# Side-chain replacements in an antibody against an MmcQ/YjbR family protein

The target is an MmcQ/YjbR family DNA-binding protein from Bacteroidota: MAGLTIIEAETCFSKNDLVINHSTILSLFLNLYQMDIETFRDYCLSLPGTTEGMKWDHLCFMIEEKIFVILAIDDGNRFSTKCSPEEFDELTARDGIKQAYHLAKRQWVQIENLDVLNDIELKKRVATSRALVLSKLPKKIQAKYV

The starting binder is an antibody Fv: VH: QVQLQESGPGLVKPSETLSLTCTVSGFSSSFYSDHWVRQAPGKGLEWLGVIYDDGRTYYNTPFTSRLTISVDTSKNQFSLKLSSVTAADTAVYYCARLDDDGSMHWGQGTLVTVSS VL: EIVLTQSPDFQSVTPKEKVTITCRASQSIIFMLHWYQQKPDQSPKLLIKHASELESGIPSRFSGSGSGTDFTLTINSLEAEDAATYYCQQRFSGRKTFGQGTKLEIK

This is the structural model for those sequences.
């Protein structure tokens, strides 16, 4: 229903028609397709070598015993990922993204909940964080993950 | 050897504010959350709220308009204020701290009676 | 709100028997379910965290299992000192909740 409806309305949205405008179509789409905790967890665990554990009742995802995602499941699904210093200012300028509390300055961002980013961006943040954590490990260890 | 101790008045008049303090000792982790739980006589446990180490709070829905949880890190204390109390607020009040391993450390509890 | 429903509310049990207490969540909480024991006039004591992790210092006759919505606390070979009220708690959401409790008494 949802995917068909949004695509059909956007396809039918022509210039100056009073049907559903583009902004309304995007809003309806976002309300129907949210990342949930189990889907997010499954994605993190799908990345090679990822393990999960608990810290502070937060669900943590690790590679080689190093955390690359912290999911505050008990605190509104706020999550933290590592980022490069080059992208930190751009990320934290966005609503719902800020410096991660208690984590290295300008190296970790906190994203308010699973809806702040669309699924593509969210998966990119997770994969980038894992890659950044891996890049700090010995080259022999990095080679295990191509 | 984490120890938590509740303190405050054991008797509060109706319509007044119930105020309790929890003092924590023997805790060394910088990652924790602080909880208040109560138990009316003969009843089950009722979670009231939590304050996280960064100051964020969550309150149980019936208490959102009456409950404030706060911290004083210089004294290793966190506090509960429950306004506009009635006899239904008579209970044993527990403070508790959740540590970074997911273990919950409890105070011994203090009875607060709401009575004229 | 995530509602936790325990079963049974009350059970009279014989020493040395196996006791099973269940907790059902109104929605999936993955494994964010914890078990507490409370004896009269005492604070609650954590037994099991994260559905199945035995807390340090708790006797091995206690165990927990389950995930999603259905969870079980098991006491193998009940001891007299296990007479108490048992609560499950979820810490999956920002707003935590307890089950209504299960009281165990010794026959």
């Amino acid at each position: 229903m949802a995917g068909l409806t949004i695509i059909e309305a956007e396809t039918c949205f022509s210039k100056n028609d009073l049907v559903i405008n583009h902004s309304t179509i995007l809003s309806l789409f976002l309300n129907l397709y949210q990342m949930d905790i189990e889907t997010f967890r499954d994605y993190c665990l799908s990345l090679p070598g990822t393990t999960e554990g608990m810290k502070w009742d937060h669900l943590c995802f690790m590679i080689e015993e190093k955390i690359f995602v912290i999911l505050a499941i008990d605190d509104g699904n706020r999550f933290s990922t590592k980022c490069s210093p080059e992208e930190f200012d751009e990320l934290t300028a966005r609503d719902g993204i800020k410096q991660a509390y208690h984590l290295a300055k300008r190296q970790w961002v906190q994203i308010e909940n699973l809806d702040v980013l669309n699924d593509i961006e969210l998966k990119k943040r997770v994969a980038t964080s894992r890659a950044l954590v891996l890049s700090k490990l010995p080259k022999k260890i990095q080679a295990k993950y191509v | 050897q984490v120890q938590l101790q509740e303190s405050g008045p054991g008797l509060v008049k109706p319509s007044e504010t119930l105020s309790l303090t929890c003092t924590v000792s023997g805790f060394s982790s910088s990652f924790y959350s602080d909880h208040w739980v109560r138990q009316a006589p003969g009843k089950g446990l009722e979670w009231l709220g939590v304050i996280y180490d960064d100051g964020r709070t969550y309150y149980n829905t019936p208490f959102t308009s009456r409950l404030t949880i706060s911290v004083d890190t210089s004294k290793n204390q966190f506090s509960l204020k429950l306004s506009s109390v009635t006899a239904a607020d008579t209970a044993v009040y527990y403070c508790a701290r959740l540590d970074d391993d997911g273990s919950m450390h409890w105070g011994q509890g203090t009875l607060v009676t709401v009575s004229s | 709100e995530i509602v936790l429903t325990q079963s049974p509310d009350f059970q009279s049990v014989t020493p040395k028997e196996k006791v099973t207490i269940t907790c059902r969540a109104s929605q999936s909480i993955i494994f964010m379910l914890h078990w507490y024991q409370q004896k009269p006039d005492q604070s609650p004591k954590l037994l099991i965290k994260h559905a199945s992790e035995l807390e340090s210092g708790i006797p091995s006759r206690f165990s927990g299992s389950g995930s999603g919505t259905d969870f079980t606390l098991t006491i193998n070979s009940l001891e007299a000192e296990d007479a108490a009220t048992y609560y499950c708690q979820q810490r999956f959401s920002g707003r935590k909740t307890f089950g209504q409790g299960t009281k165990l008494e010794i026959k």

The site mixes hydrophobic target residues (Ile37, Met54, Trp56, Leu59, Ile73) with acidic ones (Glu38, Glu52, Asp57, Asp74, Asp75) and basic ones (Arg41, Lys55, Arg78), alongside a loop bearing Tyr101 and His102. Numbering runs sequentially along each chain.

Each trial makes a replacement in the parent sequence, meaning the best design so far. Every structure, gain, loss and neutral effect here is a computational estimate, not a measurement.

## Trial 1: heavy-chain p.Asp100Glu

The binding outlook for p.Asp100Glu is likely positive. Both residues rest against target Trp56 and share a backbone hydrogen bond with it, so the local contacts do not explain why the longer acid helps. Elsewhere, the heavy-chain Ser30 backbone gains a hydrogen bond to target His102. This variant becomes the parent sequence.

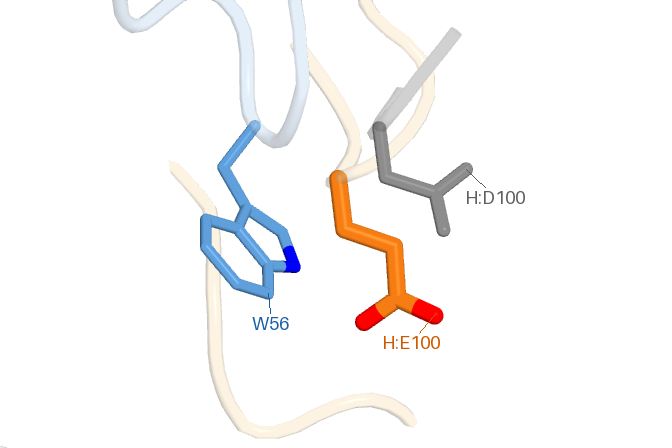
Heavy-chain p.Asp100Glu beside target Trp56, with the old side chain gray, the new one orange and the target blue. Only one of the repeated predictions is pictured each time, with dashes for its possible hydrogen bonds; the text goes by what most predictions agree on, which may be fewer bonds.

## Trial 2: heavy-chain p.Gly102His

The p.Gly102His variant's predicted engagement with the target fades sharply. Gly102, in CDR-H3, only grazes target Asp57, and with histidine the complex cannot be modelled reliably. There may be no room for a ring here.

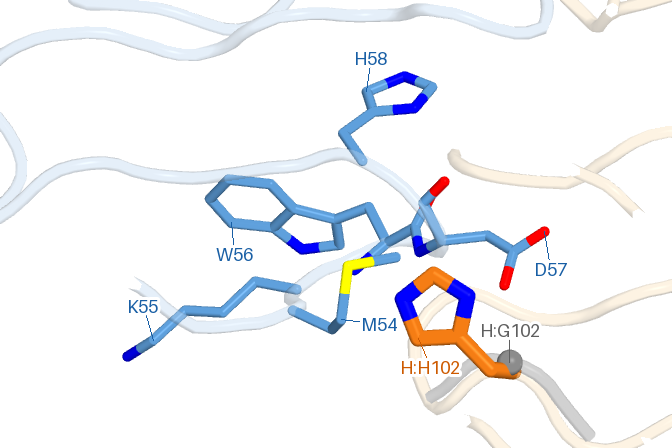
Heavy-chain p.Gly102His overlaid on the parent pose, near target Met54 through His58.

## Trial 3: heavy-chain p.Glu100Arg

With p.Glu100Arg installed, the antibody is expected to be an inferior binder. Arginine keeps the contacts with target Trp56, while heavy-chain Ser30 trades its hydrogen bond to target His102 for simple contact. A positive charge may be less welcome than an acid so near target Lys55.

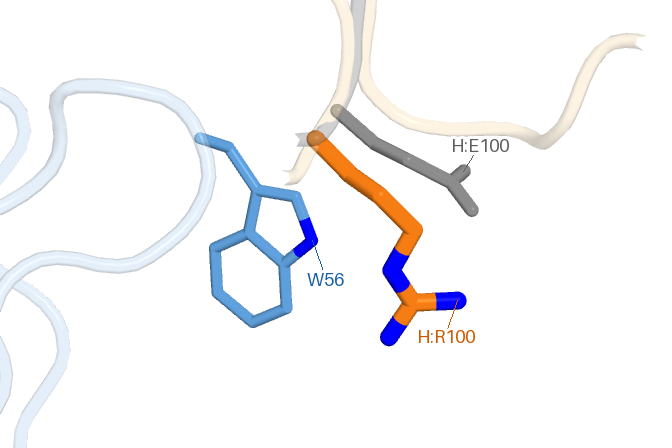
Heavy-chain p.Glu100Arg beside target Trp56.

## Trial 4: heavy-chain p.Tyr52Phe

The binding forecast for p.Tyr52Phe is neutral. In CDR-H2, Tyr52 hydrogen-bonds to the side chain and backbone of target Asp74 and touches Asp75. Phenylalanine, lacking the hydroxyl, loses those bonds but lies against both residues, suggesting that the ring is enough. The parent sequence keeps tyrosine.

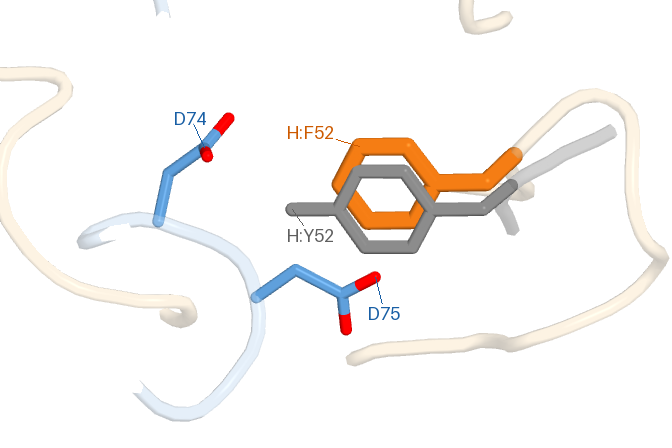
Heavy-chain p.Tyr52Phe with target Asp74 and Asp75.

## Trial 5: heavy-chain p.Asp53Phe

Modelled engagement falls steeply with p.Asp53Phe. This CDR-H2 aspartate has only glancing contact with target Tyr101 and His102, yet the variant has no dependable placement on the target. Such light contacts do not explain so large a loss.

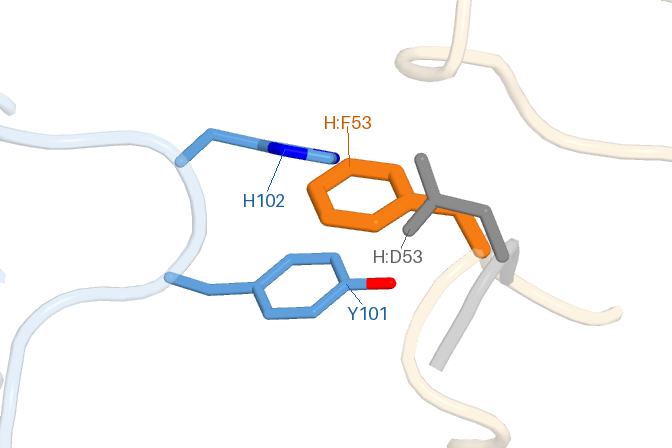
Heavy-chain p.Asp53Phe overlaid on the parent pose, near target Tyr101 and His102.

## Trial 6: heavy-chain p.Arg56Ile

With p.Arg56Ile, the antibody is predicted to be a far poorer binder. Arg56, in CDR-H2, forms a salt bridge with target Asp75, despite the like charge of target Arg78 nearby. The isoleucine variant's position is uncertain, plausibly because a short, uncharged side chain cannot supply that bridge.

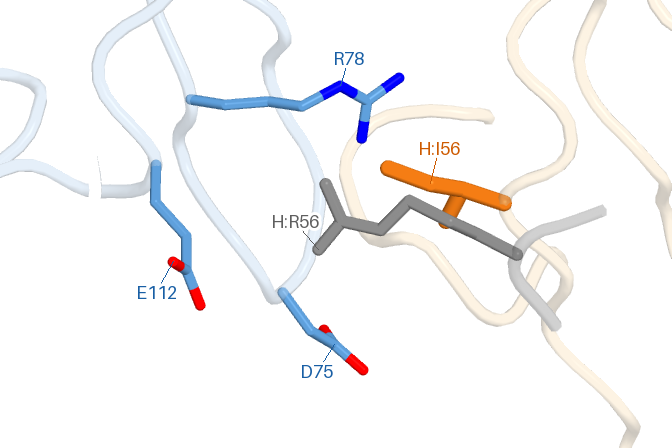
Heavy-chain p.Arg56Ile with target Asp75, Arg78 and Glu112.

## Trial 7: light-chain p.Arg91Asn

The predicted binding outlook for p.Arg91Asn is strongly negative. Arg91 reaches from CDR-L3 to form a salt bridge with target Asp57. Asparagine is shorter and neutral, and no trustworthy complex emerges, which suggests that the charge pair matters.

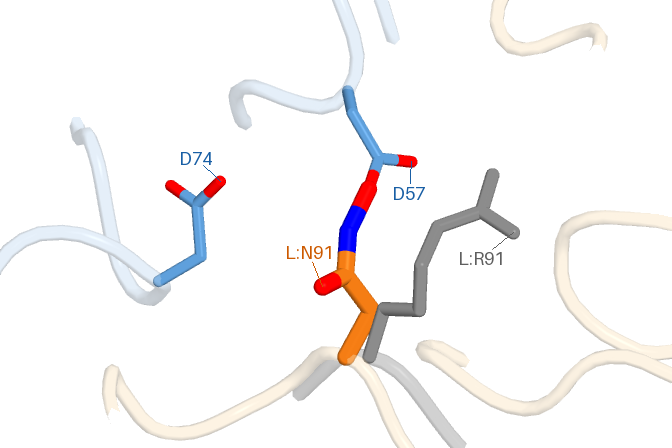
Light-chain p.Arg91Asn with target Asp57 and Asp74.

## Trial 8: heavy-chain p.Phe31Tyr

The p.Phe31Tyr variant's computed engagement intensifies. Either ring at this CDR-H1 position sits against target Trp56 and His102, and the added hydroxyl has no evident partner. The benefit may be indirect, since heavy-chain Asp101 gains a salt bridge with target Lys55. Tyr31 joins Glu100 in the parent sequence.

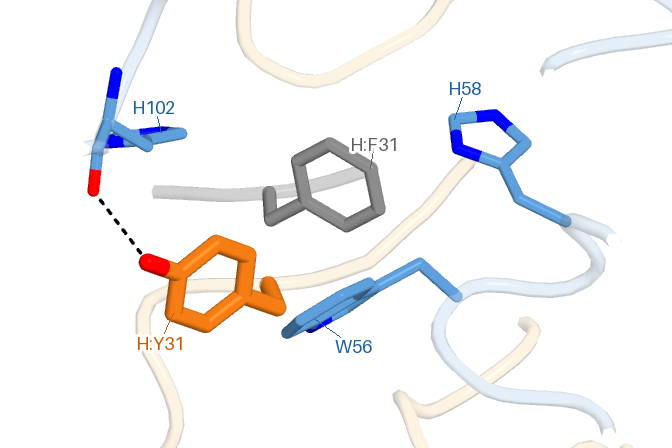
Heavy-chain p.Phe31Tyr with target Trp56, His58 and His102.

## Trial 9: light-chain p.Ser93Arg

With p.Ser93Arg in place, the antibody is expected to be a roughly equivalent binder. Ser93, in CDR-L3, skims target Asp74, whereas arginine hydrogen-bonds to target Asn77. Light-chain Ser28 and Ile30 gain contacts with target Glu38, but heavy-chain Tyr52 and light-chain Phe92 lose hydrogen bonds to target Asp74. These changes may cancel out, and serine stays.

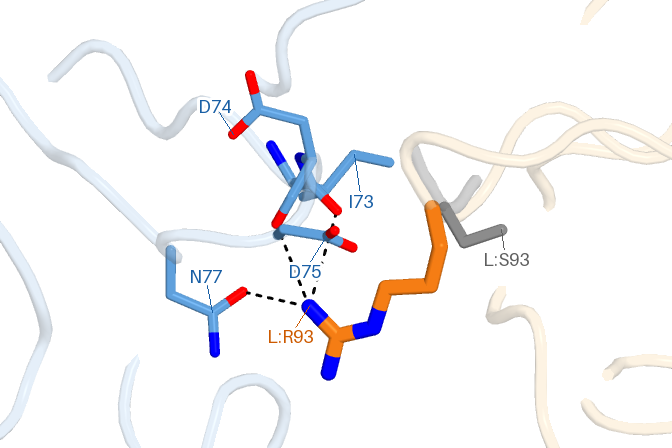
Light-chain p.Ser93Arg with target Ile73, Asp74, Asp75 and Asn77.

## Trial 10: light-chain p.Phe31Met

For p.Phe31Met, the binding forecast is neutral. The CDR-L1 phenylalanine spans target Glu52, Met54 and Leu59, while methionine reaches only Leu59. A new contact between light-chain Ile30 and target Glu38 may offset the smaller footprint. The replacement is not carried forward.

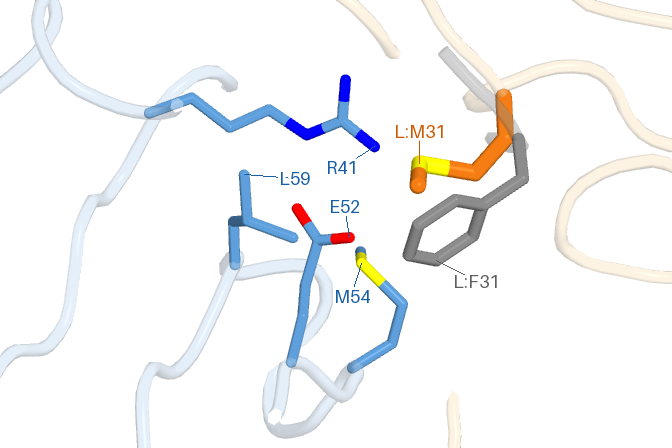
Light-chain p.Phe31Met with target Arg41, Glu52, Met54 and Leu59.

## Trial 11: light-chain p.Arg91Tyr

Predicted engagement drops sharply with p.Arg91Tyr. Arginine lies against target Asp57 and pairs with its charge, while the tyrosine variant cannot be placed with confidence. Both small and large neutral residues fare badly here, pointing to positive charge as the missing ingredient.

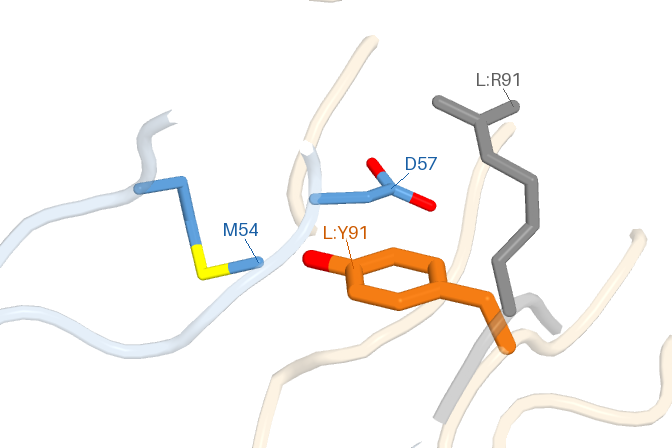
Light-chain p.Arg91Tyr overlaid on the parent pose, near target Met54 and Asp57.

## Trial 12: light-chain p.Phe92Val

Carrying p.Phe92Val, the antibody is modelled as a much weaker binder. Phe92, in CDR-L3, covers target Ile37 and Ile73 and shares a backbone hydrogen bond with Asp74. Valine retains only the Ile73 contact, and the salt bridge from heavy-chain Asp101 to target Lys55 also disappears. New contacts from light-chain Ser28, Ile30 and Ser93 apparently cannot make up for the lost ring.

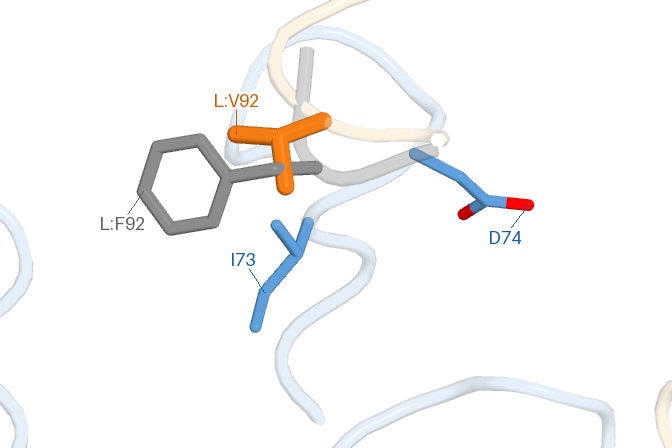
Light-chain p.Phe92Val near target Ile73 and Asp74, with the parent overlaid on the variant's pose.

## Trial 13: heavy-chain p.Tyr58Gly

The computed binding outlook for p.Tyr58Gly is strongly positive. Tyr58, in CDR-H2, touches and hydrogen-bonds to target Asp75, while glycine makes no lasting target contact. Light-chain Gly94 also loses its backbone hydrogen bond to target Asp74.

These losses do not explain the gain. Removing the ring might relieve crowding or let the loop settle differently, but that is conjecture. Gly58 enters the parent sequence.

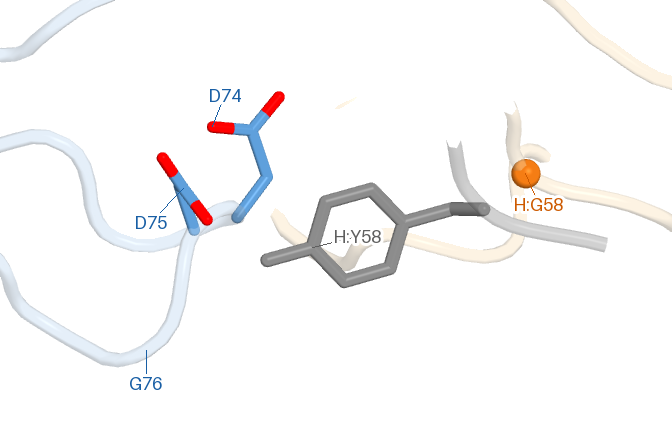
Heavy-chain p.Tyr58Gly with target Asp74, Asp75 and Gly76.

## Trial 14: light-chain p.Ile30Met

The p.Ile30Met variant's expected engagement weakens greatly. Ile30, in CDR-L1, leans on target Arg41, and methionine adds contact with Glu38. Light-chain His50 gains a hydrogen bond to target Asp57, but packing is lost between heavy-chain Glu100 and target Lys55, light-chain Phe31 and target Glu52, and light-chain Arg91 and target Asp57. The longer side chain may disturb the wider fit.

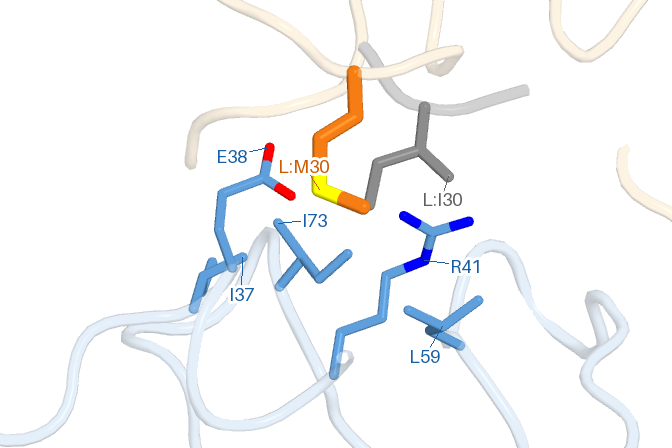
Light-chain p.Ile30Met with target Ile37, Glu38, Arg41, Leu59 and Ile73.

## Trial 15: light-chain p.Phe92Gln

With p.Phe92Gln installed, the prediction is a far inferior binder. Glutamine touches target Ile73 as phenylalanine does, and some contacts form elsewhere. However, light-chain Lys96 loses its salt bridge with target Asp74, and light-chain Arg91 its packing against target Asp57. Together with the valine result, this suggests that the position needs a large hydrophobic ring.

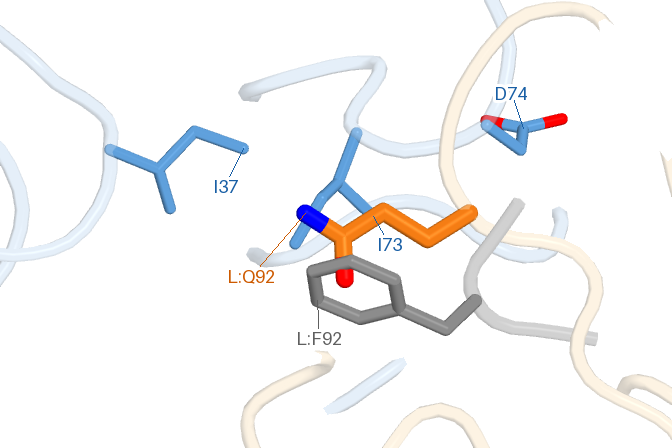
Light-chain p.Phe92Gln with target Ile37, Ile73 and Asp74.

## Trial 16: light-chain p.Ser93Asn

The binding forecast for p.Ser93Asn is negative. Where serine merely brushes target Asp74, asparagine forms a backbone hydrogen bond with target Ile73. Among other shifts, light-chain Lys96 loses its salt bridge with target Asp74, and light-chain Phe31 and Arg91 lose some packing. Those losses may outweigh the new contacts, and the parent sequence stands.

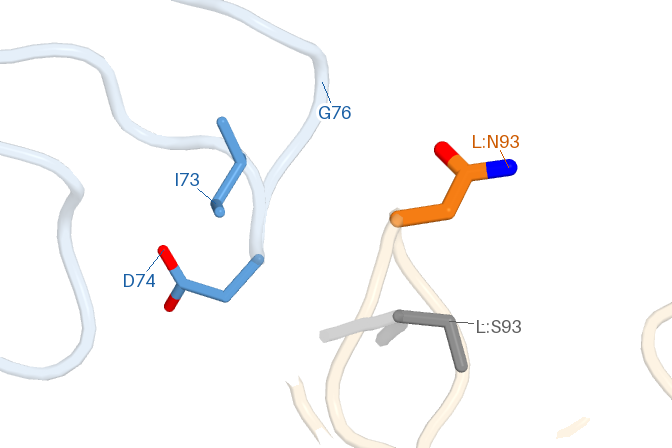
Light-chain p.Ser93Asn with target Ile73, Asp74 and Gly76.

## Heavy-chain p.Phe31Tyr + p.Tyr58Gly + p.Asp100Glu

The best design in the series combines these replacements and is predicted to bind far better than the start.

Its sequence is: VH: QVQLQESGPGLVKPSETLSLTCTVSGFSSSYYSDHWVRQAPGKGLEWLGVIYDDGRTGYNTPFTSRLTISVDTSKNQFSLKLSSVTAADTAVYYCARLDEDGSMHWGQGTLVTVSS VL: EIVLTQSPDFQSVTPKEKVTITCRASQSIIFMLHWYQQKPDQSPKLLIKHASELESGIPSRFSGSGSGTDFTLTINSLEAEDAATYYCQQRFSGRKTFGQGTKLEIK

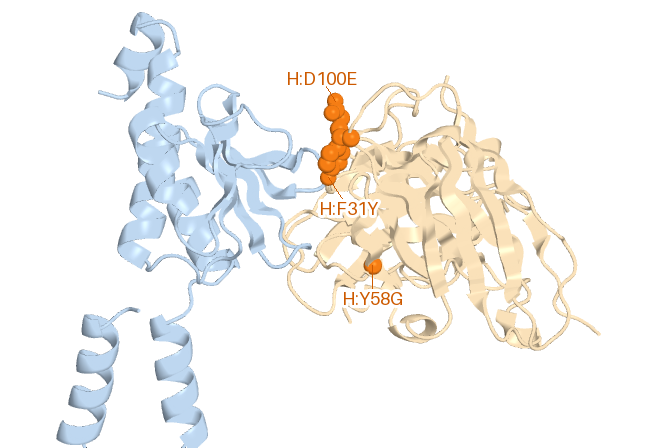
The whole final complex, with the target pale blue, the binder pale orange and the replaced side chains as orange spheres.

## What this target wants from a binder

The predictions favor matching the site's charges locally. Light-chain Arg91 pairs with target Asp57 and heavy-chain Arg56 with target Asp75, and every neutral replacement tried at these positions is very costly. Light-chain Lys96 pairs with target Asp74. Around target Lys55 the preference reverses: heavy-chain Glu100 and Asp101 both form salt bridges with it in the final model, and the Glu100 backbone hydrogen-bonds to target Trp56.

The hydrophobic patches favor light-chain Phe92 against target Ile73 and heavy-chain Tyr31 against target Trp56. Light-chain Phe31, Met32 and His50 cover target Met54. There is some latitude, as methionine at light-chain 31, arginine at light-chain 93 and phenylalanine at heavy-chain 52 each come out about neutral.

The models also favor glycine at heavy-chain 58 and 102 over the rings compared there. They argue against phenylalanine at heavy-chain 53, arginine at heavy-chain 100, methionine at light-chain 30 and asparagine at light-chain 93. An added contact at the replaced residue does not by itself mean better predicted binding, so judge each replacement across the whole interface.